Target, the HTH-type transcriptional regulatory protein GabR from Roseburia: MQPDCRDIKPVYEQITDGIRKMIITHAIPEGEKLPSVRELASKFAVNPNAVRKAYQELEEEGYVCDREGERMAASEKQIAELIRKELLQEFDTVVIRLQNMSVRTEELTGRMWKLAGGSKDFD

Starting minibinder: SPSRASRIRAMARGLPGSHEILLLLALKSGGAEGASKAIKKAAKKAEKKLEKMSSKELIKLLKVFKALAEEIEEELSQ

Folding the sequences together gives this model.
């Protein structure tokens, strides 16, 4: 049995991930007006429904906002807030998983400190 | 090739205060009961730093955390 090596995501996910990255890295400046569904679908040679779905997902995530009928990239303040929330959620998820494996918080903290380059043991 | 620990440390070098922020996150998840005053003070400092970090810095911190979590989970699975 061989593993399935899929390097290509569904088209709408590729669009969503690409635009999210451009907003996060400020390749699309904060508050910048995004192309219309039609313009972007033409540029990428894709079905407009895939673009519409990608924009809907970005709006639901908070990386795109609607102002007076125009789609715009979120502000840096909003972007930072979204990523901070993701960080806290990912941390909580991992901690719960490790606690289910009987790893106590003190052990996790010590392991994380050592791996991140800390030279001192915790008390 | 370099060890996972070496790669994690390289990623962390571009993110001052990452140790303090990781300590804060561990304390928030497990509670602060029994933690020393020095640890609680470091956690409060890290909380303030986390609130001031840019999106680019937060992305780096998230990558560091995910790499640490993967390393710890892999070690425990052996």
């Amino acid at each position: 049995m061989q593993p399935d090596c899929r390097d290509i995501k569904p088209v709408y996910e590729q669009i969503t991930d690409g635009i999210r990255k451009m907003i996060i890295t400020h390749a699309i400046p904060e508050g910048e007006k995004l192309p219309s569904v039609r313009e972007l679908a033409s540029k990428f040679a894709v079905n407009p429904n895939a673009v519409r779905k990608a924009y809907q997902e970005l709006e639901e995530e908070g990386y795109v906002c609607d102002r007076e009928g125009e789609r715009m990239a979120a502000s840096e303040k909003q972007i930072a807030e979204l990523i901070r929330k993701e960080l806290l959620q990912e941390f909580d998820t991992v901690v719960i998983r490790l606690q289910n494996m009987s790893v106590r918080t003190e052990e996790l903290t010590g392991r994380m400190w050592k791996l991140a380059g800390g030279s001192k043991d915790f008390d | 090739s370099p060890s996972r620990a070496s790669r994690i440390r390289a990623m962390a070098r571009g993110l001052p205060g990452s140790h303090e922020i990781l300590l804060l996150l561990a304390l928030k998840s497990g509670g602060a009961e029994g933690a020393s005053k020095a640890i609680k003070k470091a956690a409060k400092k890290a909380e303030k730093k986390l609130e001031k970090m840019s999106s680019k810095e937060l992305i780096k911190l998230l990558k560091v955390f995910k790499a640490l979590a993967e390393e710890i989970e892999e070690e425990l699975s052996q």

All structures and binding changes reported here were predicted computationally, and none was observed in an experiment.

## Mutant 1

Binding was examined with valine in place of Leu61, isoleucine in place of Glu73 and arginine in place of Glu75, all in the binder's fourth helix, and the prediction was parity with the starting design. Val61 still touched the target's Leu87. The glutamates' salt bridges to target Arg97 and Arg111 both disappeared, suggesting that neither was essential. The start remained the running best.

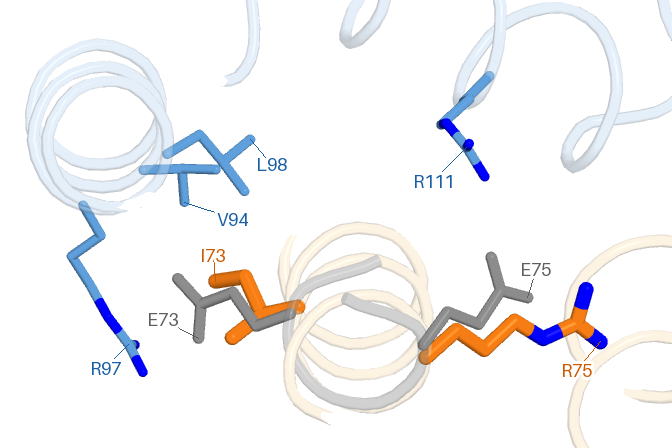
Isoleucine in place of Glu73 and arginine in place of Glu75 near target Arg97 and Arg111, with old side chains gray, new ones orange and target residues blue. The close-ups each come from a single predicted structure, whose polar contacts are dashed; the text counts only contacts that most of the models share.

## Mutant 2

With phenylalanine in place of Leu62, isoleucine in place of Phe65 and arginine in place of Lys66, the binder was predicted to be equivalent. Ile65 held the target's Leu87 and Phe91 but let go of Glu90, Val94 and Met112. Phe62 reached that glutamate and Arg66 formed a salt bridge to it, so gains may have offset losses. Nothing was kept.

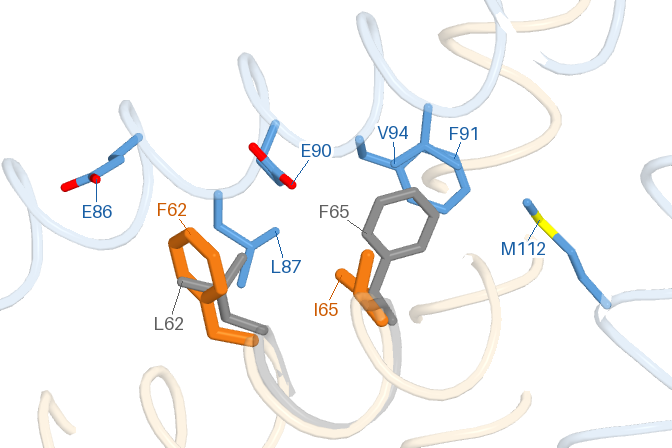
Isoleucine in place of Phe65 and phenylalanine in place of Leu62, with target Glu86, Leu87, Glu90 and Phe91.

## Mutant 3

For the mutant with glutamine in place of Leu62, phenylalanine in place of Leu68 and proline in place of Ile72, the interface was predicted to bind worse. No reliable binding arrangement emerged, and the mutant was dropped. Ile72 had rested against target Leu98, Arg111, Met112 and Leu115. Proline disrupts helical hydrogen bonding and was a plausible cause, though it was not tested alone.

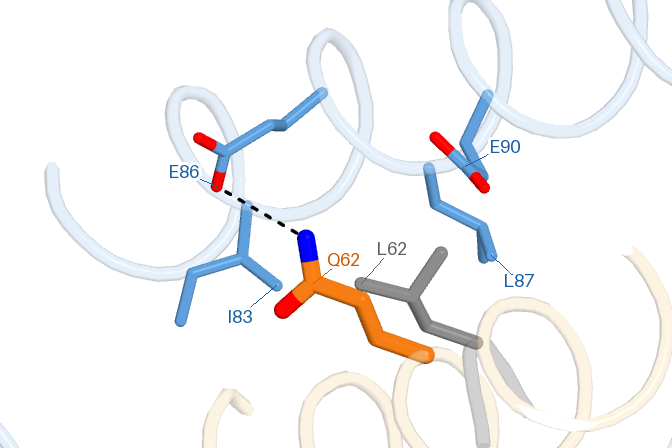
Glutamine in place of Leu62, with target Ile83, Glu86, Leu87 and Glu90.

## Mutant 4

Threonine in place of Ser55, phenylalanine in place of Ile59 and methionine in place of Phe65 gave a predicted loss relative to the running best. Ser55, early in the fourth helix, had hydrogen-bonded to target Glu76, while Ile59 lay against target Ile24 and Ile83. Larger groups may have crowded that end, but the mutant could not be placed with any certainty and the cause stayed open. It was discarded.

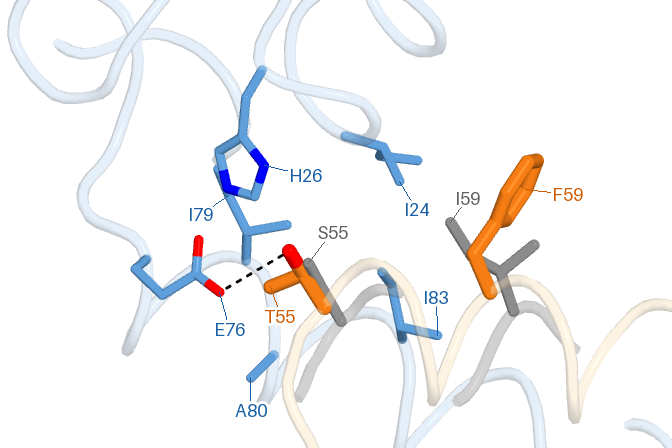
Threonine in place of Ser55 and phenylalanine in place of Ile59, with target Ile24, Glu76 and Ile83.

## Mutant 5

With lysine in place of Arg9 and alanine in place of Leu76, the modelled binder proved equivalent. In the first helix, position 9 traded the target's Gly117 for Leu115. Near the binder's C-terminus, Ala76 only grazed target Met101 and Val103, which leucine had covered. That outlying contact seemed to contribute little, and the running best stood.

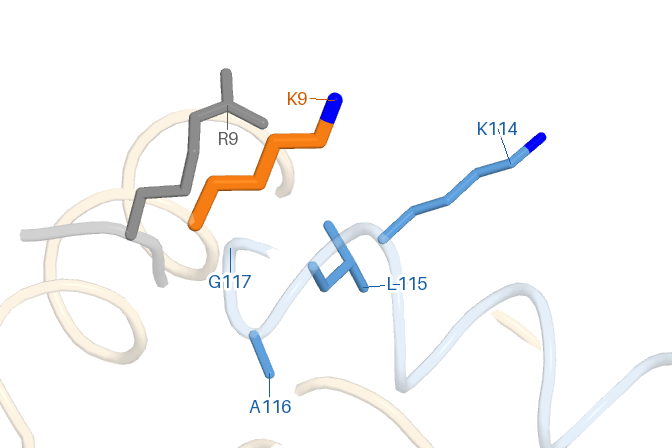
Lysine in place of Arg9, with target Leu115 and Gly117.

## Mutant 6

For the mutant with lysine in place of Ala38 and lysine in place of Leu62, the interface was predicted to bind better. Position 38, in the third helix, made no lasting contact before or after. Lys62 preserved leucine's contact with target Leu87 and added salt bridges to target Glu86 and Glu90. A hydrocarbon stem with a positive tip suits such a greasy spot edged by acids, making Lys62 the likelier contributor. Both mutations were carried forward.

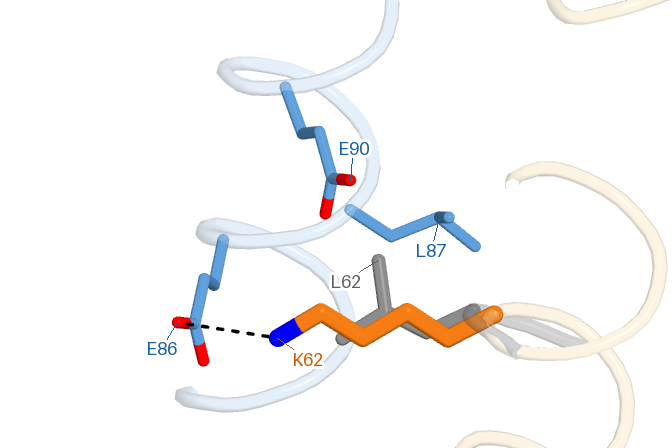
Lysine in place of Leu62, with target Glu86, Leu87 and Glu90.

## Mutant 7

Binding was examined with phenylalanine in place of Leu50 and methionine in place of Leu68, and the computed result was a gain over the running best. In the third helix, Leu50 had touched only the target's Arg84, whereas the ring also reached Leu87 and Leu88. Met68 kept target Met112 and Leu115 and added Ala116. Wider nonpolar coverage at either site could have helped, and both mutations were kept.

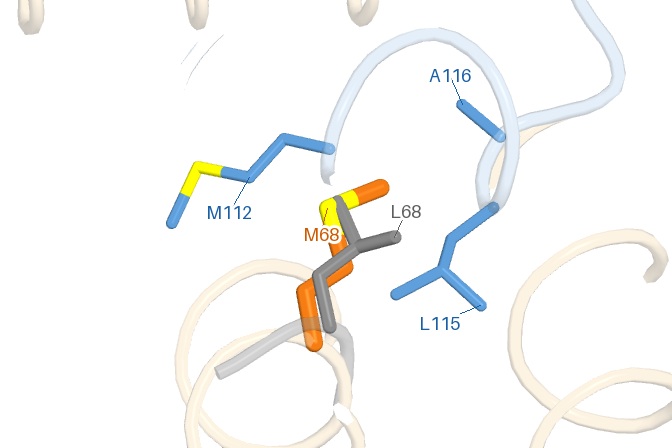
Methionine in place of Leu68, with target Met112, Leu115 and Ala116.

## Mutant 8

With lysine in place of Ala5, alanine in place of His19 and alanine in place of Ser29, the binder was predicted to be superior. Lys5 made fuller contact with target Leu115. In the second helix, Ala19 stayed on target Trp113 but lost histidine's hydrogen bonds to the target backbone, and Ala29 gave up a hydrogen bond to target Asp92 while remaining against Phe91 and Val95.

Binder Glu20 and Leu22 picked up target Trp113 and Phe91, respectively. The helix may have settled more favorably, helped by alanine's preference for helices. All three mutations were carried forward.

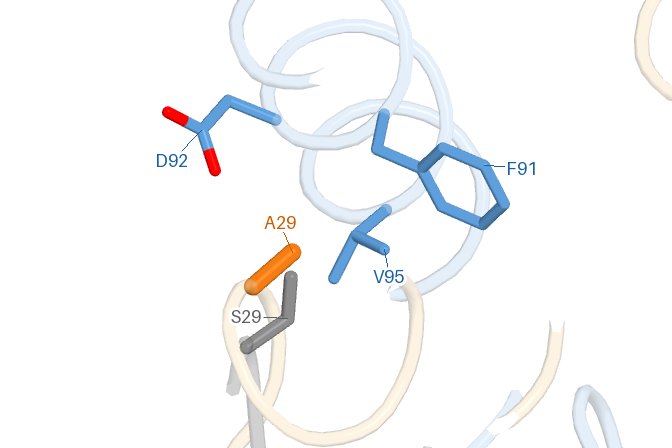
Alanine in place of Ser29, with target Phe91, Asp92 and Val95.

## Mutant 9

For the mutant with phenylalanine in place of Leu23, histidine in place of Ala29 and tryptophan in place of Glu75, predicted binding was worse. Phe23 added target Phe122, and His29 hydrogen-bonded to target Asp92 but left Phe91. Trp75 lay against target Glu107 and Arg111 without the former salt bridge. Binder Leu22 and Leu25 also lost contacts, hinting that the added bulk shifted the second helix. The mutant was dropped.

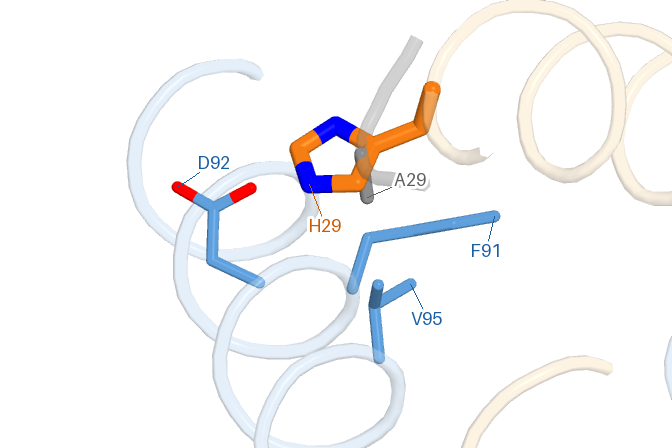
Histidine in place of Ala29, with target Phe91, Asp92 and Val95.

## Mutant 10

Methionine in place of Ala12, threonine in place of Ala29 and glutamine in place of Met53 produced a large predicted loss, and none was kept. The model found no dependable way to seat the binder. Ala12 had faced target Ala116, Ala29 had met target Phe91, Asp92 and Val95, and the loop residue Met53 had made a backbone hydrogen bond to target Arg84. Crowding at either alanine site was possible but unproven.

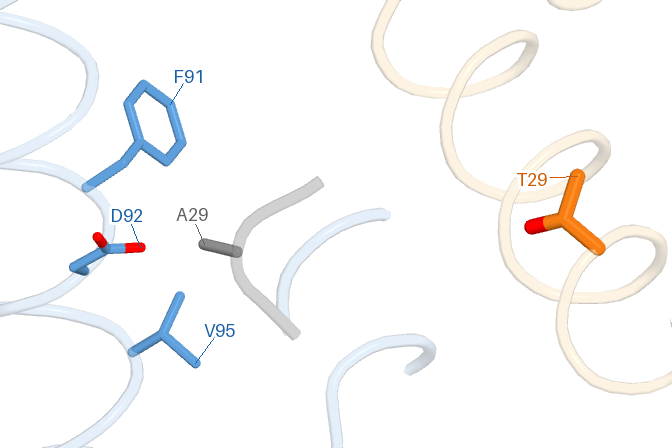
Threonine in place of Ala29, laid onto the earlier design's pose, with target Phe91, Asp92 and Val95.

## Mutant 11

With glutamine in place of Leu23, tyrosine in place of Phe65 and glycine in place of Ile72, the binder was predicted to be inferior. Gln23 gained a hydrogen bond to the backbone of target Thr109, while Tyr65 lost target Val94. Gly72 abandoned target Arg111 and Leu115. Removing that side chain and probably loosening the helix offered one explanation, consistent with the earlier proline mutant. The running best stood.

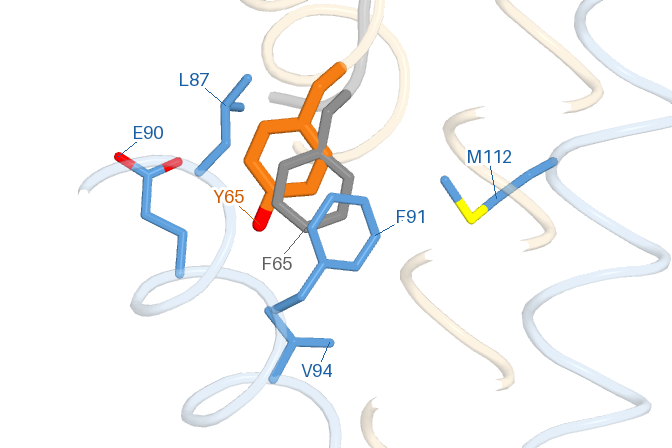
Tyrosine in place of Phe65, with target Leu87, Glu90, Phe91 and Val94.

## Mutant 12

For the mutant with isoleucine in place of Leu22 and leucine in place of Phe65, the modelled interface bound no differently. Ile22 retained target Met112 but lost Phe91. Leu65 held target Leu87 and Phe91, as isoleucine had in mutant 2, again suggesting that an aromatic ring was unnecessary there. Neither mutation was kept.

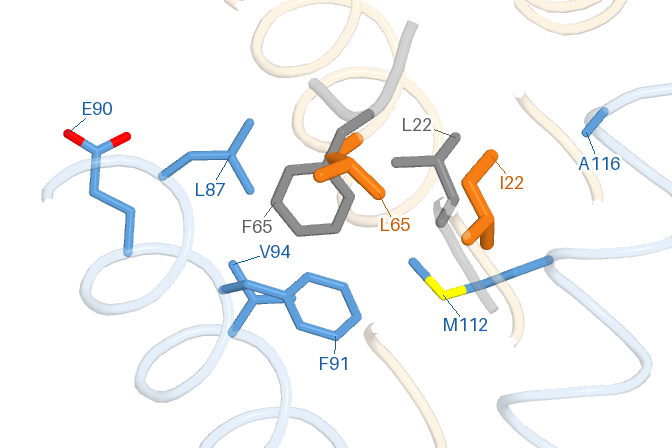
Leucine in place of Phe65 and isoleucine in place of Leu22, with target Leu87, Phe91 and Met112.

## Mutant 13

Binding was examined with tyrosine in place of Met53 and lysine in place of Glu73, and the prediction was parity. Tyr53 preserved the hydrogen bond to target Arg84, which used the binder's backbone and needed no particular side chain. Lys73 lost the salt bridge to target Arg97, which once more appeared dispensable. The running best was unchanged.

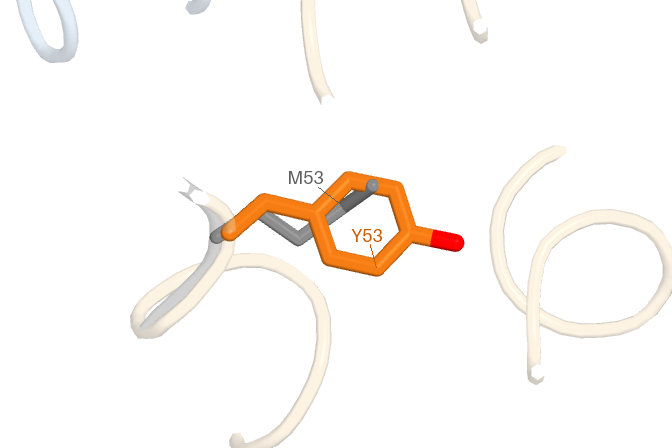
Tyrosine in place of Met53, with no target residue near enough to draw.

## Mutant 14

With valine in place of Ala26 and glycine in place of Ser55, the binder came out inferior in the prediction. Val26, in the second helix, added the target's Leu108 and Thr109 to Phe91 and Met112. Gly55 lost serine's side-chain hydrogen bonds to target His26 and Glu76, along with its contact with Ile79. That loss may have outweighed the added packing, although valine is also a poor helix former. Both were dropped.

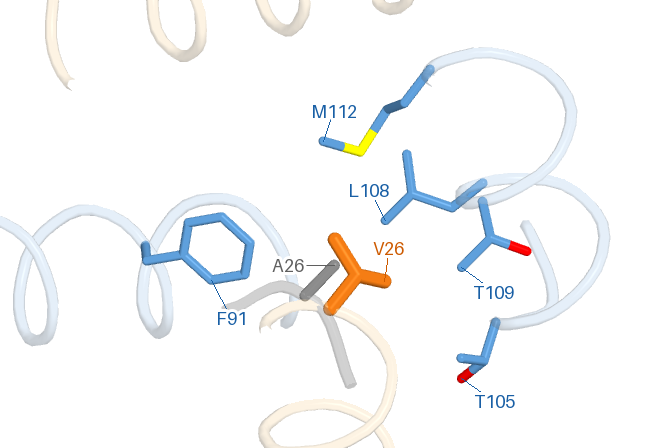
Valine in place of Ala26, with target Phe91, Leu108, Thr109 and Met112.

## Mutant 15

For the mutant with lysine in place of Ala29 and tryptophan in place of Phe50, predicted binding was about the same. Lys29 formed a salt bridge to target Asp92 but lost Val95, so the site could take a long, flexible side chain. Trp50 spanned target Arg84, Leu87 and Leu88, as phenylalanine had when first introduced. The extra contacts brought no evident benefit, and neither mutation was kept.

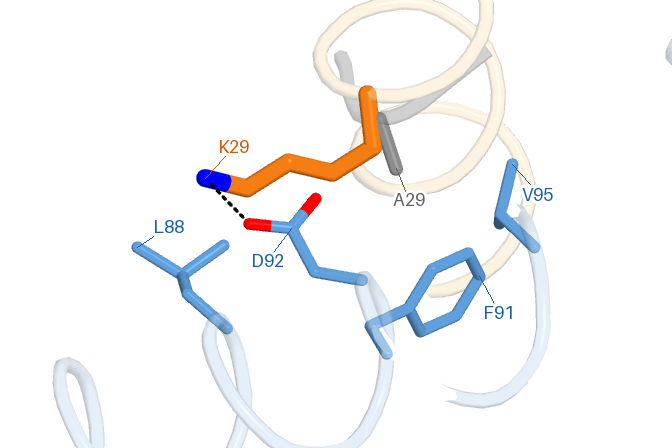
Lysine in place of Ala29, with target Phe91, Asp92 and Val95.

## Mutant 16

Methionine in place of Ala26, glutamine in place of Ile39 and isoleucine in place of Phe65 gave a predicted gain over the running best. Met26 extended from the target's Phe91 and Met112 to Val95, Leu108 and Thr109, apparently filling a hollow that alanine had left open. Gln39 met target Phe122, where isoleucine had only brushed Thr109. Ile65 kept target Leu87 and Phe91, and its smaller size may have made room for the methionine. All three were kept.

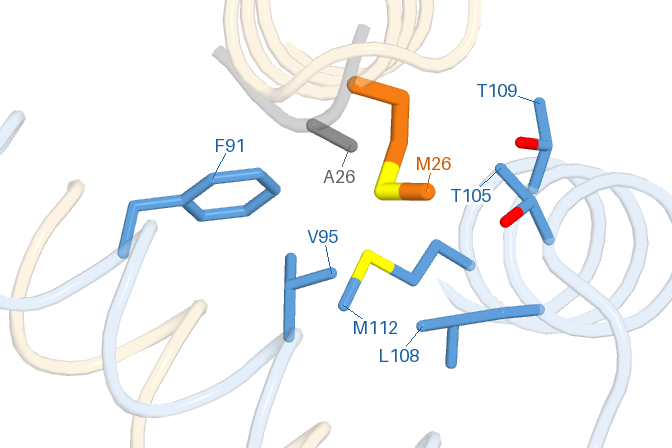
Methionine in place of Ala26, with target Phe91, Val95, Leu108, Thr109 and Met112.

## The best design

Mutant 16 was the best overall, with a confidently modelled interface and far better predicted binding than the start. It carried Lys5, Ala19, Met26, Ala29, Lys38, Gln39, Phe50, Lys62, Ile65 and Met68.

Final sequence: SPSRKSRIRAMARGLPGSAEILLLLMLKAGGAEGASKKQKKAAKKAEKKFEKMSSKELIKLKKVIKAMAEEIEEELSQ

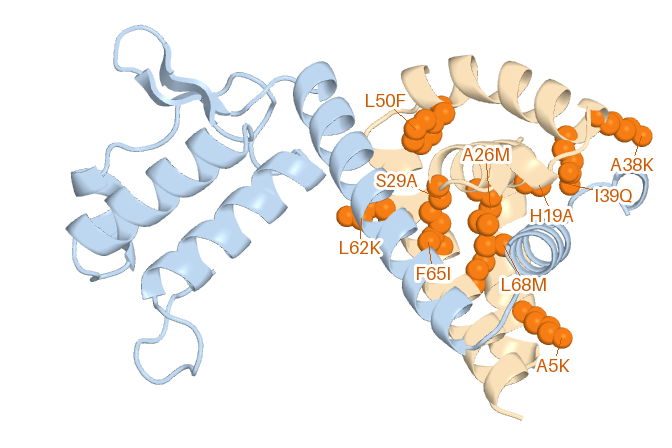
The final complex, with the target pale blue, the binder pale orange and side chains that differ from the start as orange spheres.

## What the target wanted

The predictions favored nonpolar coverage of the target's Leu87, Phe91, Val95, Leu108, Met112 and Leu115. On the binder, that meant methionine at 26 and 68, an aromatic ring at 50, isoleucine at 72 and a hydrophobic residue at 65, where isoleucine served. They also favored lysine at 62 between target Glu86 and Glu90, serine at 55 beside target Glu76, and alanine at 19 and 29. The binder's salt bridges from 73 and 75 seemed optional.

Mutations always came in groups, so individual effects remained inferences. With that limit, the predictions argued against proline or glycine at binder position 72, threonine or glycine at 55, and histidine or threonine at 29, as well as against assuming that an extra hydrogen bond would improve binding.